# Side-chain substitutions in a minibinder against sarcosine oxidase subunit gamma

The target was sarcosine oxidase subunit gamma from Alphaproteobacteria.

Target sequence: MADITLTAAPILGLDLTLGANTLRERDDLALVSVATPQGGEDALAKALKAGFKLAMPEPTRSTQAGDTHAIRTAADQMLLVFPHDGPDANTMVQGKLKGAGYTTDQTDVWVVIEASGPDTLAALERLCPLDLHDSAFPVGASARTVMEHMGAMILRMDADRFLLLSASSSAGSFAHALETSYKNVI

Starting binder sequence: SREAERIFAEATRVFYLFRSAVRNGAPAEEIERYGNEFYALNRRLQAMGFYPESLDEIVVEFRKLVKALN

Structure prediction before any mutation:
């Protein structure tokens, strides 16, 4: 198939301003899960530092280097989230890790929404059973949770800025729940 | 709205024409025509805030097919 020029549509195209807050889809990110081989944690940690300049994230935490995040998702699993153009994200991660981890492409399995602004904590606390107060959920904290009966991953990137991941097959419902919650607090 | 539902029905029809064209190895210009038409219809729905779960699934499949073609 020669010379096809098409643009992939964003899952939602979400880019809302709600008072002083924003909800924006991140359709520029690849997501790759990395499982730790049995007995291979030290080798994976070294490969992660060498290939991505990332420290291995602790449970409930994430690490960051530039625009790349490593989010701990289970005792032996993490999710790498990074800007990427093209279909080869999994192959690129495999190459950088030099076989130290088992990788699976998760791009587009999750819709990724960046929520930002002064009312964001109040809006998220209406949806999320987690205590998101700064002392309980500081910058760099991450968790699996439920928002409006939808499974979600939440990462605090800054005081008023969060990255939210949910199943792409219900992305619209997730976006609606977020928008409604902001409208209830502003 | 009735307008969003009409656009959605057309977007769905065009998506399946796009997918069929890709699967059958149609000429590049035919694949591009259907793909660009779906993109435009979907952008109209997104601007209207219309996100039914069946559209979410179609858009994810469209994204996968486009990435494989590029």

All structures and outcomes described here were computed predictions, with no binding measurements behind them.

## Trial 1: V66->N

V66, on the binder's third helix, rested against target L6 and A8. With asparagine in its place, the design ranked far worse than the starting incumbent. The variant could not be placed on the target with confidence. A polar amide was probably a poor match for these hydrophobic neighbours, which offered little to compensate for the water it would shed.

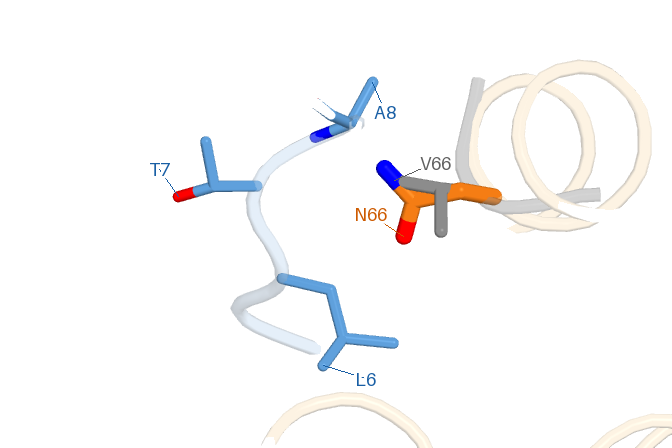
V66->N overlaid on the earlier design's pose, with the old side chain gray, the new one orange, and target L6, T7 and A8 blue. Here and below, any dashes link polar atoms that lie close in one sampled model; the text counts only contacts that most of the models share.

## Trial 2: Q46->S

Binder Q46, in helix 2, hydrogen-bonded to the backbone of target P10, I11 and L12 and lay against L12. Shortening it to serine left predicted affinity about the same, and the incumbent stayed. S46 kept only the backbone bond to L12, suggesting that glutamine's wider network was dispensable.

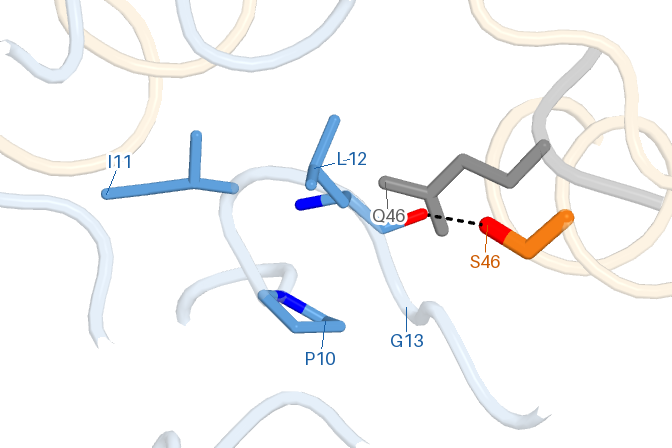
Q46->S beside target P10, I11, L12 and G13.

## Trial 3: V59->I

Isoleucine added a carbon at binder V59, a helix 3 residue touching target I11. Predicted affinity decreased. I59 reached target A9 as well as I11, and binder V60 met target D108. However, binder E53 left target S170, and binder D56 lost its bonds to the backbone of target A171 and G172. The extra bulk may have shifted the helix, gaining local contact at a cost farther along.

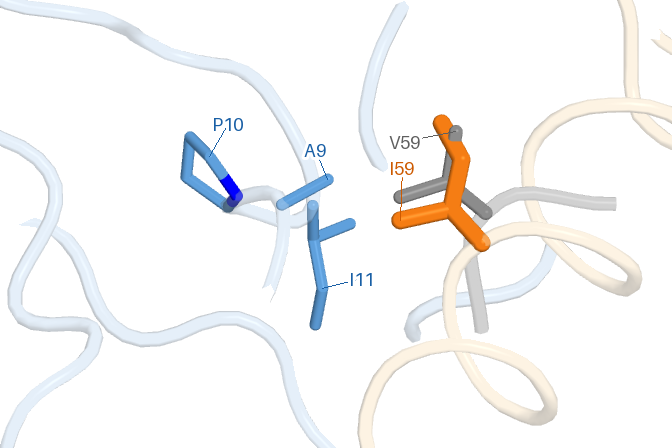
V59->I with target A9, P10 and I11.

## Trial 4: G25->Y

G25 lay in a binder loop and had no lasting contact with the target. The tyrosine variant ranked level with the incumbent and was not kept. Y25 found no stable partner either, so the added ring presumably lay outside the interface.

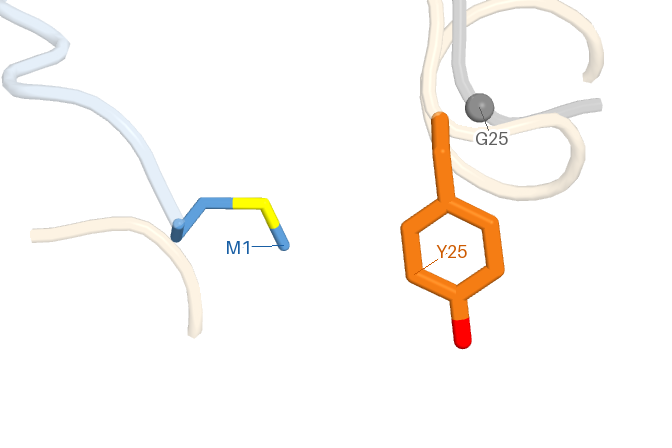
G25->Y shown with target M1.

## Trial 5: Y39->Q

In helix 2, binder Y39 leaned on target T7 and A9. Glutamine made little difference to the ranking, and tyrosine was retained. Q39 hydrogen-bonded to the backbone of the same residues, while binder Q46 lost its bond to target I11, and binder F62 and R63 lost their packing against target A9. The new polar interactions appeared roughly to offset the losses.

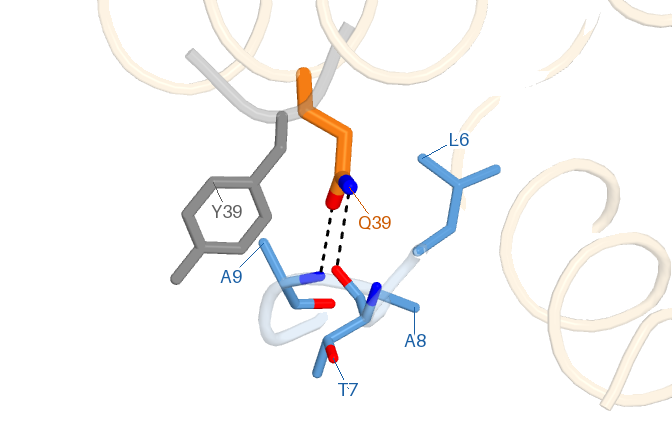
Y39->Q alongside target L6, T7, A8 and A9.

## Trial 6: R63->Y

Binder R63, in helix 3, contacted target A8, A9, I11 and D108, with a hydrogen bond to the A9 backbone and a salt bridge to D108. Predicted affinity fell steeply when tyrosine replaced it. No reliable binding arrangement emerged. A rigid, neutral ring could not reproduce the salt bridge and probably fitted poorly where a flexible chain had lain.

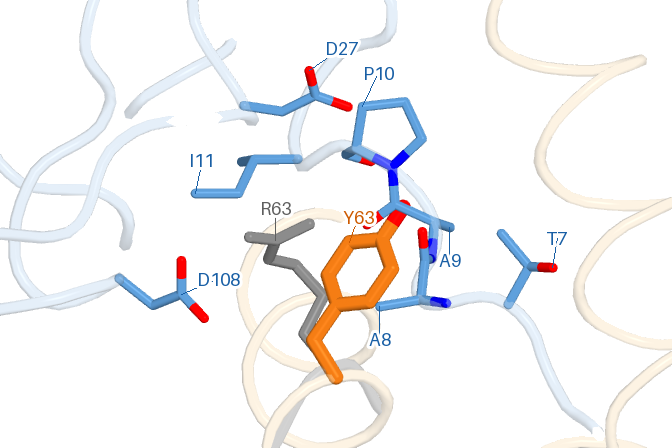
R63->Y superimposed on the earlier design's pose, with target T7, A8, A9, P10, I11, D27 and D108.

## Trial 7: R63->L

Leucine next replaced the same binder arginine, which linked the target segment around A9 to target D108. This design also ranked far worse, and its position on the target was uncertain. Taken with the tyrosine result, this suggested that hydrophobic bulk could not stand in for arginine's reach, charge and hydrogen bonding.

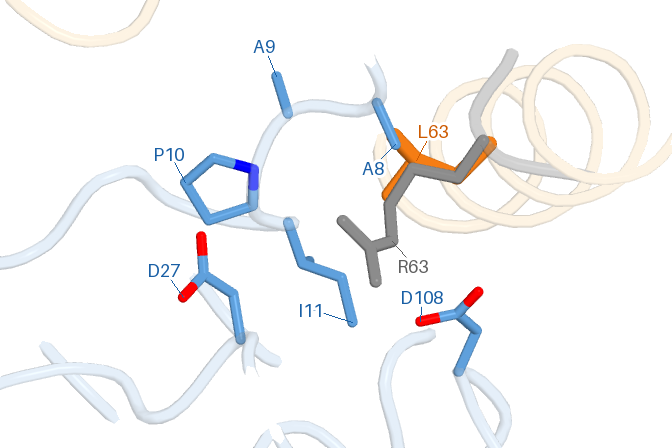
R63->L with target A8, A9, P10, I11, D27 and D108.

## Trial 8: Y51->V

Y51, in the loop between binder helices 2 and 3, lay against target L12 and G172. Substitution by valine brought a large decrease in predicted affinity. The modelled complex was too uncertain for its contacts to be read. A short, branched side chain may have been unable to span the gap from this loop to the target.

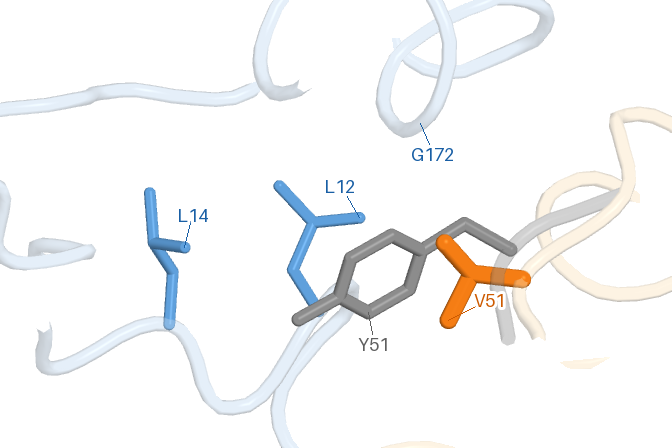
V51 of the Y51->V variant laid onto the earlier design's pose, near target L12, L14 and G172.

## Trial 9: N70->Q

The binder's last residue, N70, hydrogen-bonded to the backbone of target L6. With glutamine there, the design ranked better and became the incumbent. Q70 bonded to the same backbone, so the contacts did not explain the gain. Its extra methylene may have let the amide approach with less strain.

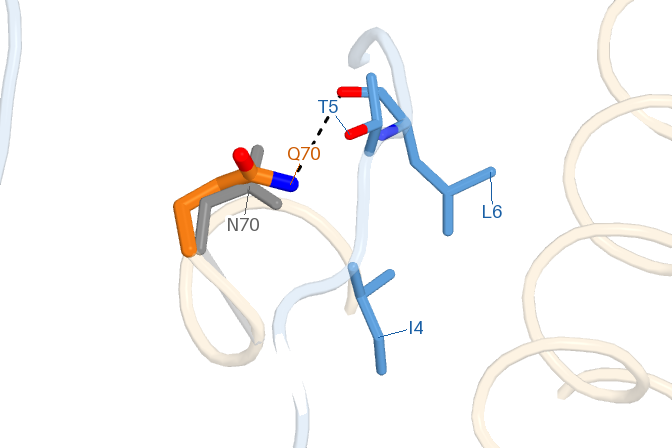
N70->Q next to target I4, T5 and L6.

## Trial 10: E53->D

Binder E53, near the start of helix 3, touched target S170. Predicted affinity rose with aspartate, which was carried forward alongside Q70. D53 preserved the S170 contact and added a hydrogen bond to target S173. Since the charge was unchanged, the likely benefit was a shorter chain that held the carboxylate where the serine could bond to it.

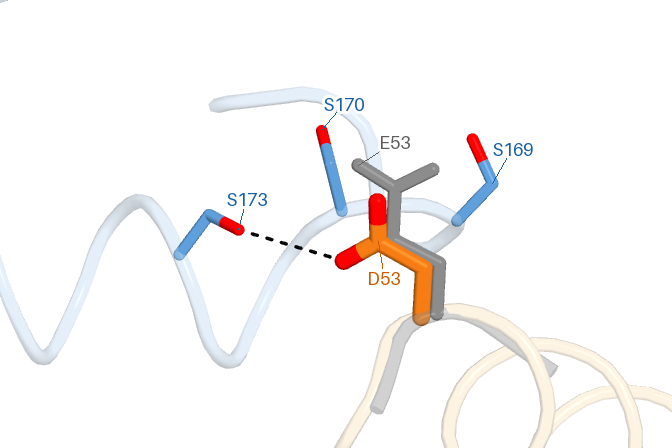
E53->D with target S169, S170 and S173.

## Trial 11: E57->K

Lysine reversed the charge of binder E57, a helix 3 residue resting on target S169. The variant ranked far worse than the incumbent. K57 had no persistent partner, and distant interactions disappeared as well: binder A28 with target I4, binder Y39 with target T7, and the bond from binder Q46 to target I11. Such scattered losses suggested a change in how the whole binder sat, although its cause was unclear.

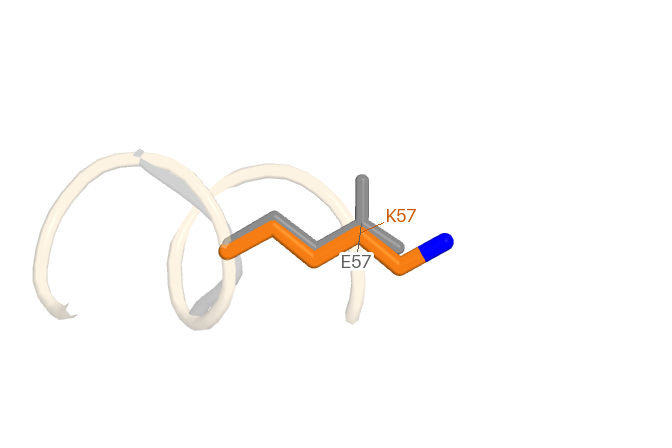
E57->K with the old binder laid onto the new pose and no target residue near enough to draw.

## Trial 12: D56->A

In helix 3, binder D56 contacted target S169 and A171 and hydrogen-bonded to the backbone of A171 and G172. Trimming it to alanine increased predicted affinity, and A56 joined D53 and Q70 in the incumbent.

A56 only grazed target I11, L12, S168 and A171. Binder D53, however, gained bonds to the backbone of target G172 and S173, and binder Q46 gained contact with target G13. Backbone NH groups at the start of a helix are natural partners for a carboxylate. The neighbouring aspartates may have competed for this site on the target, so that removing one let the other settle in.

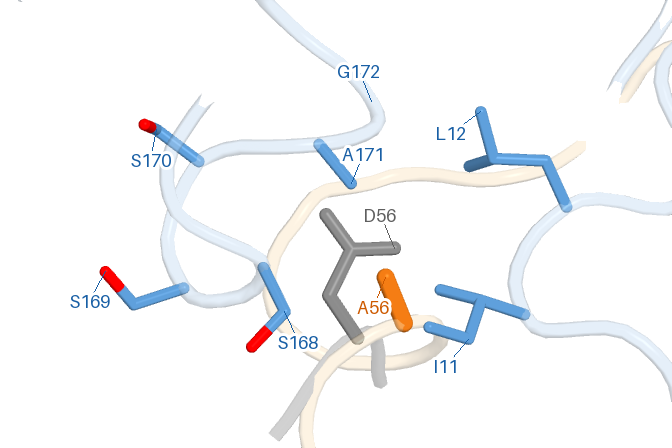
D56->A among target I11, L12, S168, S169, S170, A171 and G172.

## Trial 13: G35->N

Binder G35, in helix 2, made only glancing contact with target L6. Asparagine at this position ranked worse. N35 pressed against L6 and bonded to the target T7 backbone, while binder Y51 gained a bond to target E179 and binder F62 met target A8. Binder L69 switched from target I4 to L6, binder F18 lost L6, and binder Q46 lost its bond to target I11. Glycine had probably left room for L6, and filling that space rearranged the surrounding fit.

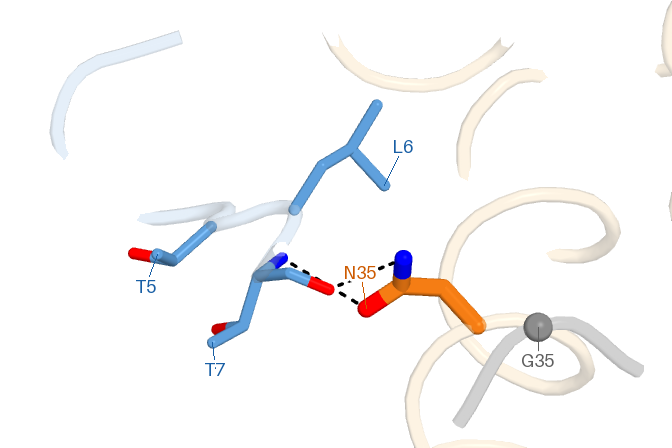
G35->N beside target T5, L6 and T7.

## Trial 14: N36->R

The adjacent binder residue, N36, brushed target T5 and L6. Predicted affinity held steady with arginine, and the incumbent remained. R36 formed a hydrogen bond to the T5 backbone, but its value may have been cancelled by the cost of ordering a long, flexible side chain.

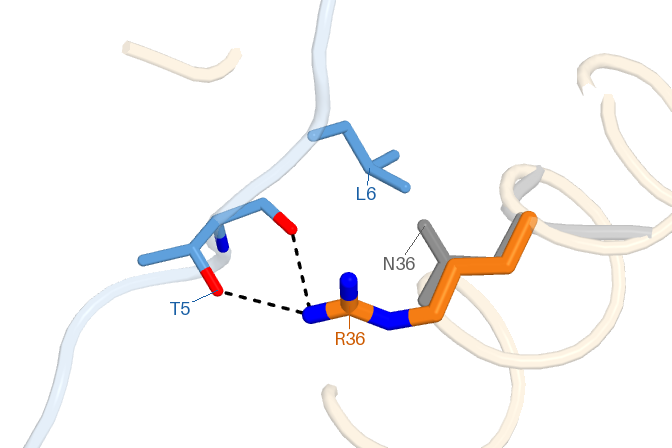
N36->R with target T5 and L6.

## Trial 15: Y51->R

In the current incumbent, the binder's loop residue Y51 lay against target L12, L14 and H176. An arginine variant ranked about the same and was not adopted. R51 maintained contact with L12 and L14 and bonded to the backbone of target L12 and G13. Set beside the valine result, this suggested that reach mattered more than an aromatic ring, although the trials had used different incumbents.

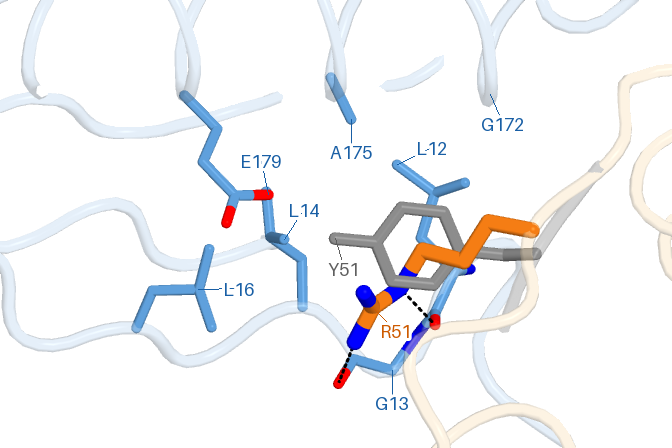
Y51->R with target L12, G13, L14, L16, G172, A175 and E179.

## Trial 16: E57->K

Binder E57, still touching target S169, was again changed to lysine, now in a design carrying A56. This time the ranking was essentially unchanged, and glutamate stayed. K57 kept the S169 contact. Only D56->A separated this variant from that of trial 11, so the earlier penalty seemed to depend on the neighbouring residue. Firmer anchoring through binder D53 may have made the charge reversal tolerable.

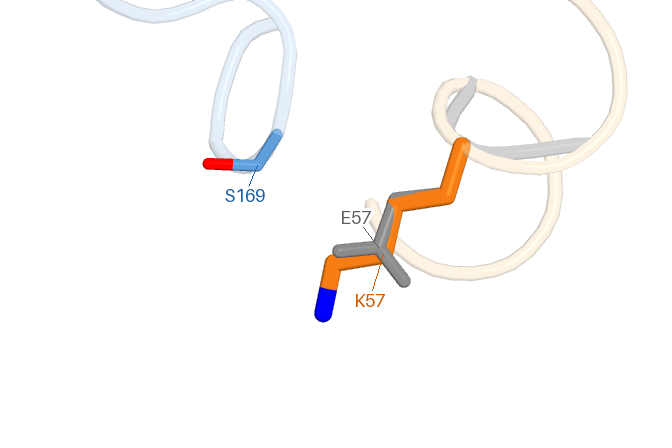
E57->K next to target S169.

## Trial 17: Y39->R

Arginine replaced binder Y39, whose ring extended from helix 2 to target T7 and A9. Predicted affinity fell. R39 lay against T7 and hydrogen-bonded to both its backbone and side chain, but did not engage A9. Tyrosine and the tolerated glutamine had each reached both residues, so spanning this stretch was probably worth more than additional bonding to T7.

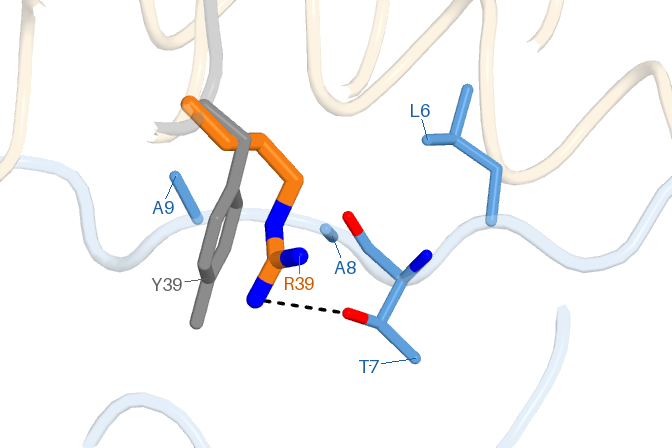
Y39->R alongside target L6, T7, A8 and A9.

## Trial 18: E29->S

Binder E29, early in helix 2, had no sustained interaction with the target. Serine left predicted affinity roughly where it had been and was not carried forward. S29 likewise made no lasting contact, consistent with a position that contributed little to recognition.

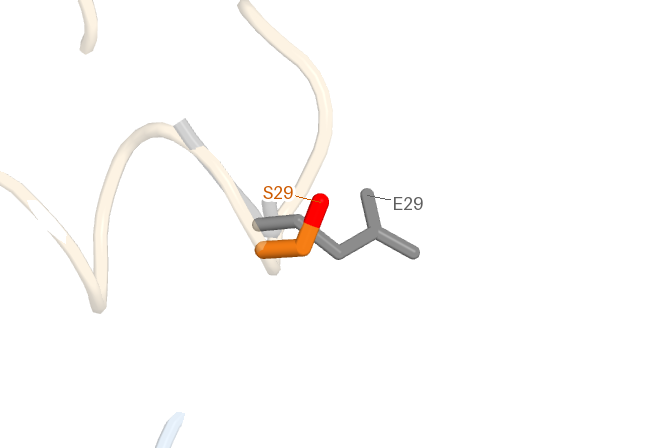
E29->S, with no target residue close enough to be shown.

## The design carrying E53->D + D56->A + N70->Q

The best design was the incumbent established in trial 12. It ranked far better than the starting binder, and its interface was predicted with confidence.

Final binder sequence: SREAERIFAEATRVFYLFRSAVRNGAPAEEIERYGNEFYALNRRLQAMGFYPDSLAEIVVEFRKLVKALQ

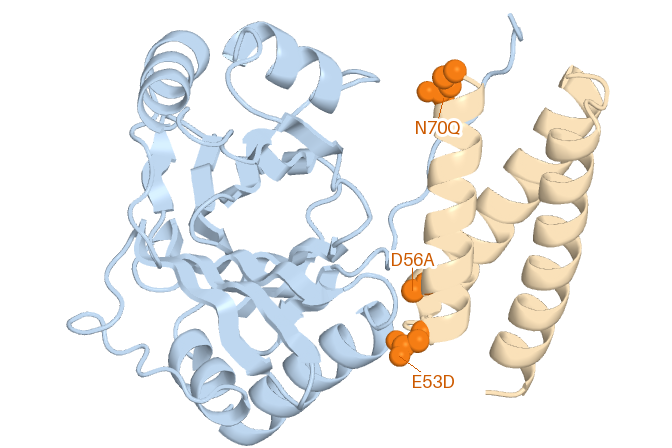
The whole final complex, with the target pale blue, the binder pale orange, and the side chains from E53->D + D56->A + N70->Q as orange spheres.

## What the target wanted from a binder

The predictions favored a binder that followed the target's extended segment from I4 to L14, covering its nonpolar side chains and hydrogen-bonding to its backbone. Binder F18, A28, I31, E32 and L69 lined the region around target I4 and L6, though none was varied. Small hydrophobic side chains suited binder positions 59 and 66, with valine preferred to isoleucine at the former and strongly preferred to asparagine at the latter. Glycine was favored over asparagine at 35, as was glutamine at 70. Position 39 appeared to need a side chain reaching both target T7 and A9, and position 51 one long enough to cover target L12.

Beyond that segment, the predictions favored arginine at binder position 63, which joined binder K67 in pairing with target D108. At the start of the target helix around G172 and S173, they favored a short carboxylate at binder position 53 with alanine nearby at 56. Binder positions 25, 29, 36 and 46 tolerated the substitutions tried, whereas glutamate was the safer choice at 57.

The changes to avoid, by these predictions, were removing the charge and reach of binder R63, making V66 polar, shortening Y51 to valine, and introducing K57 while D56 remained. Added bulk at 35 or 59 and arginine at 39 were also disfavored, each making new contacts while giving up established ones.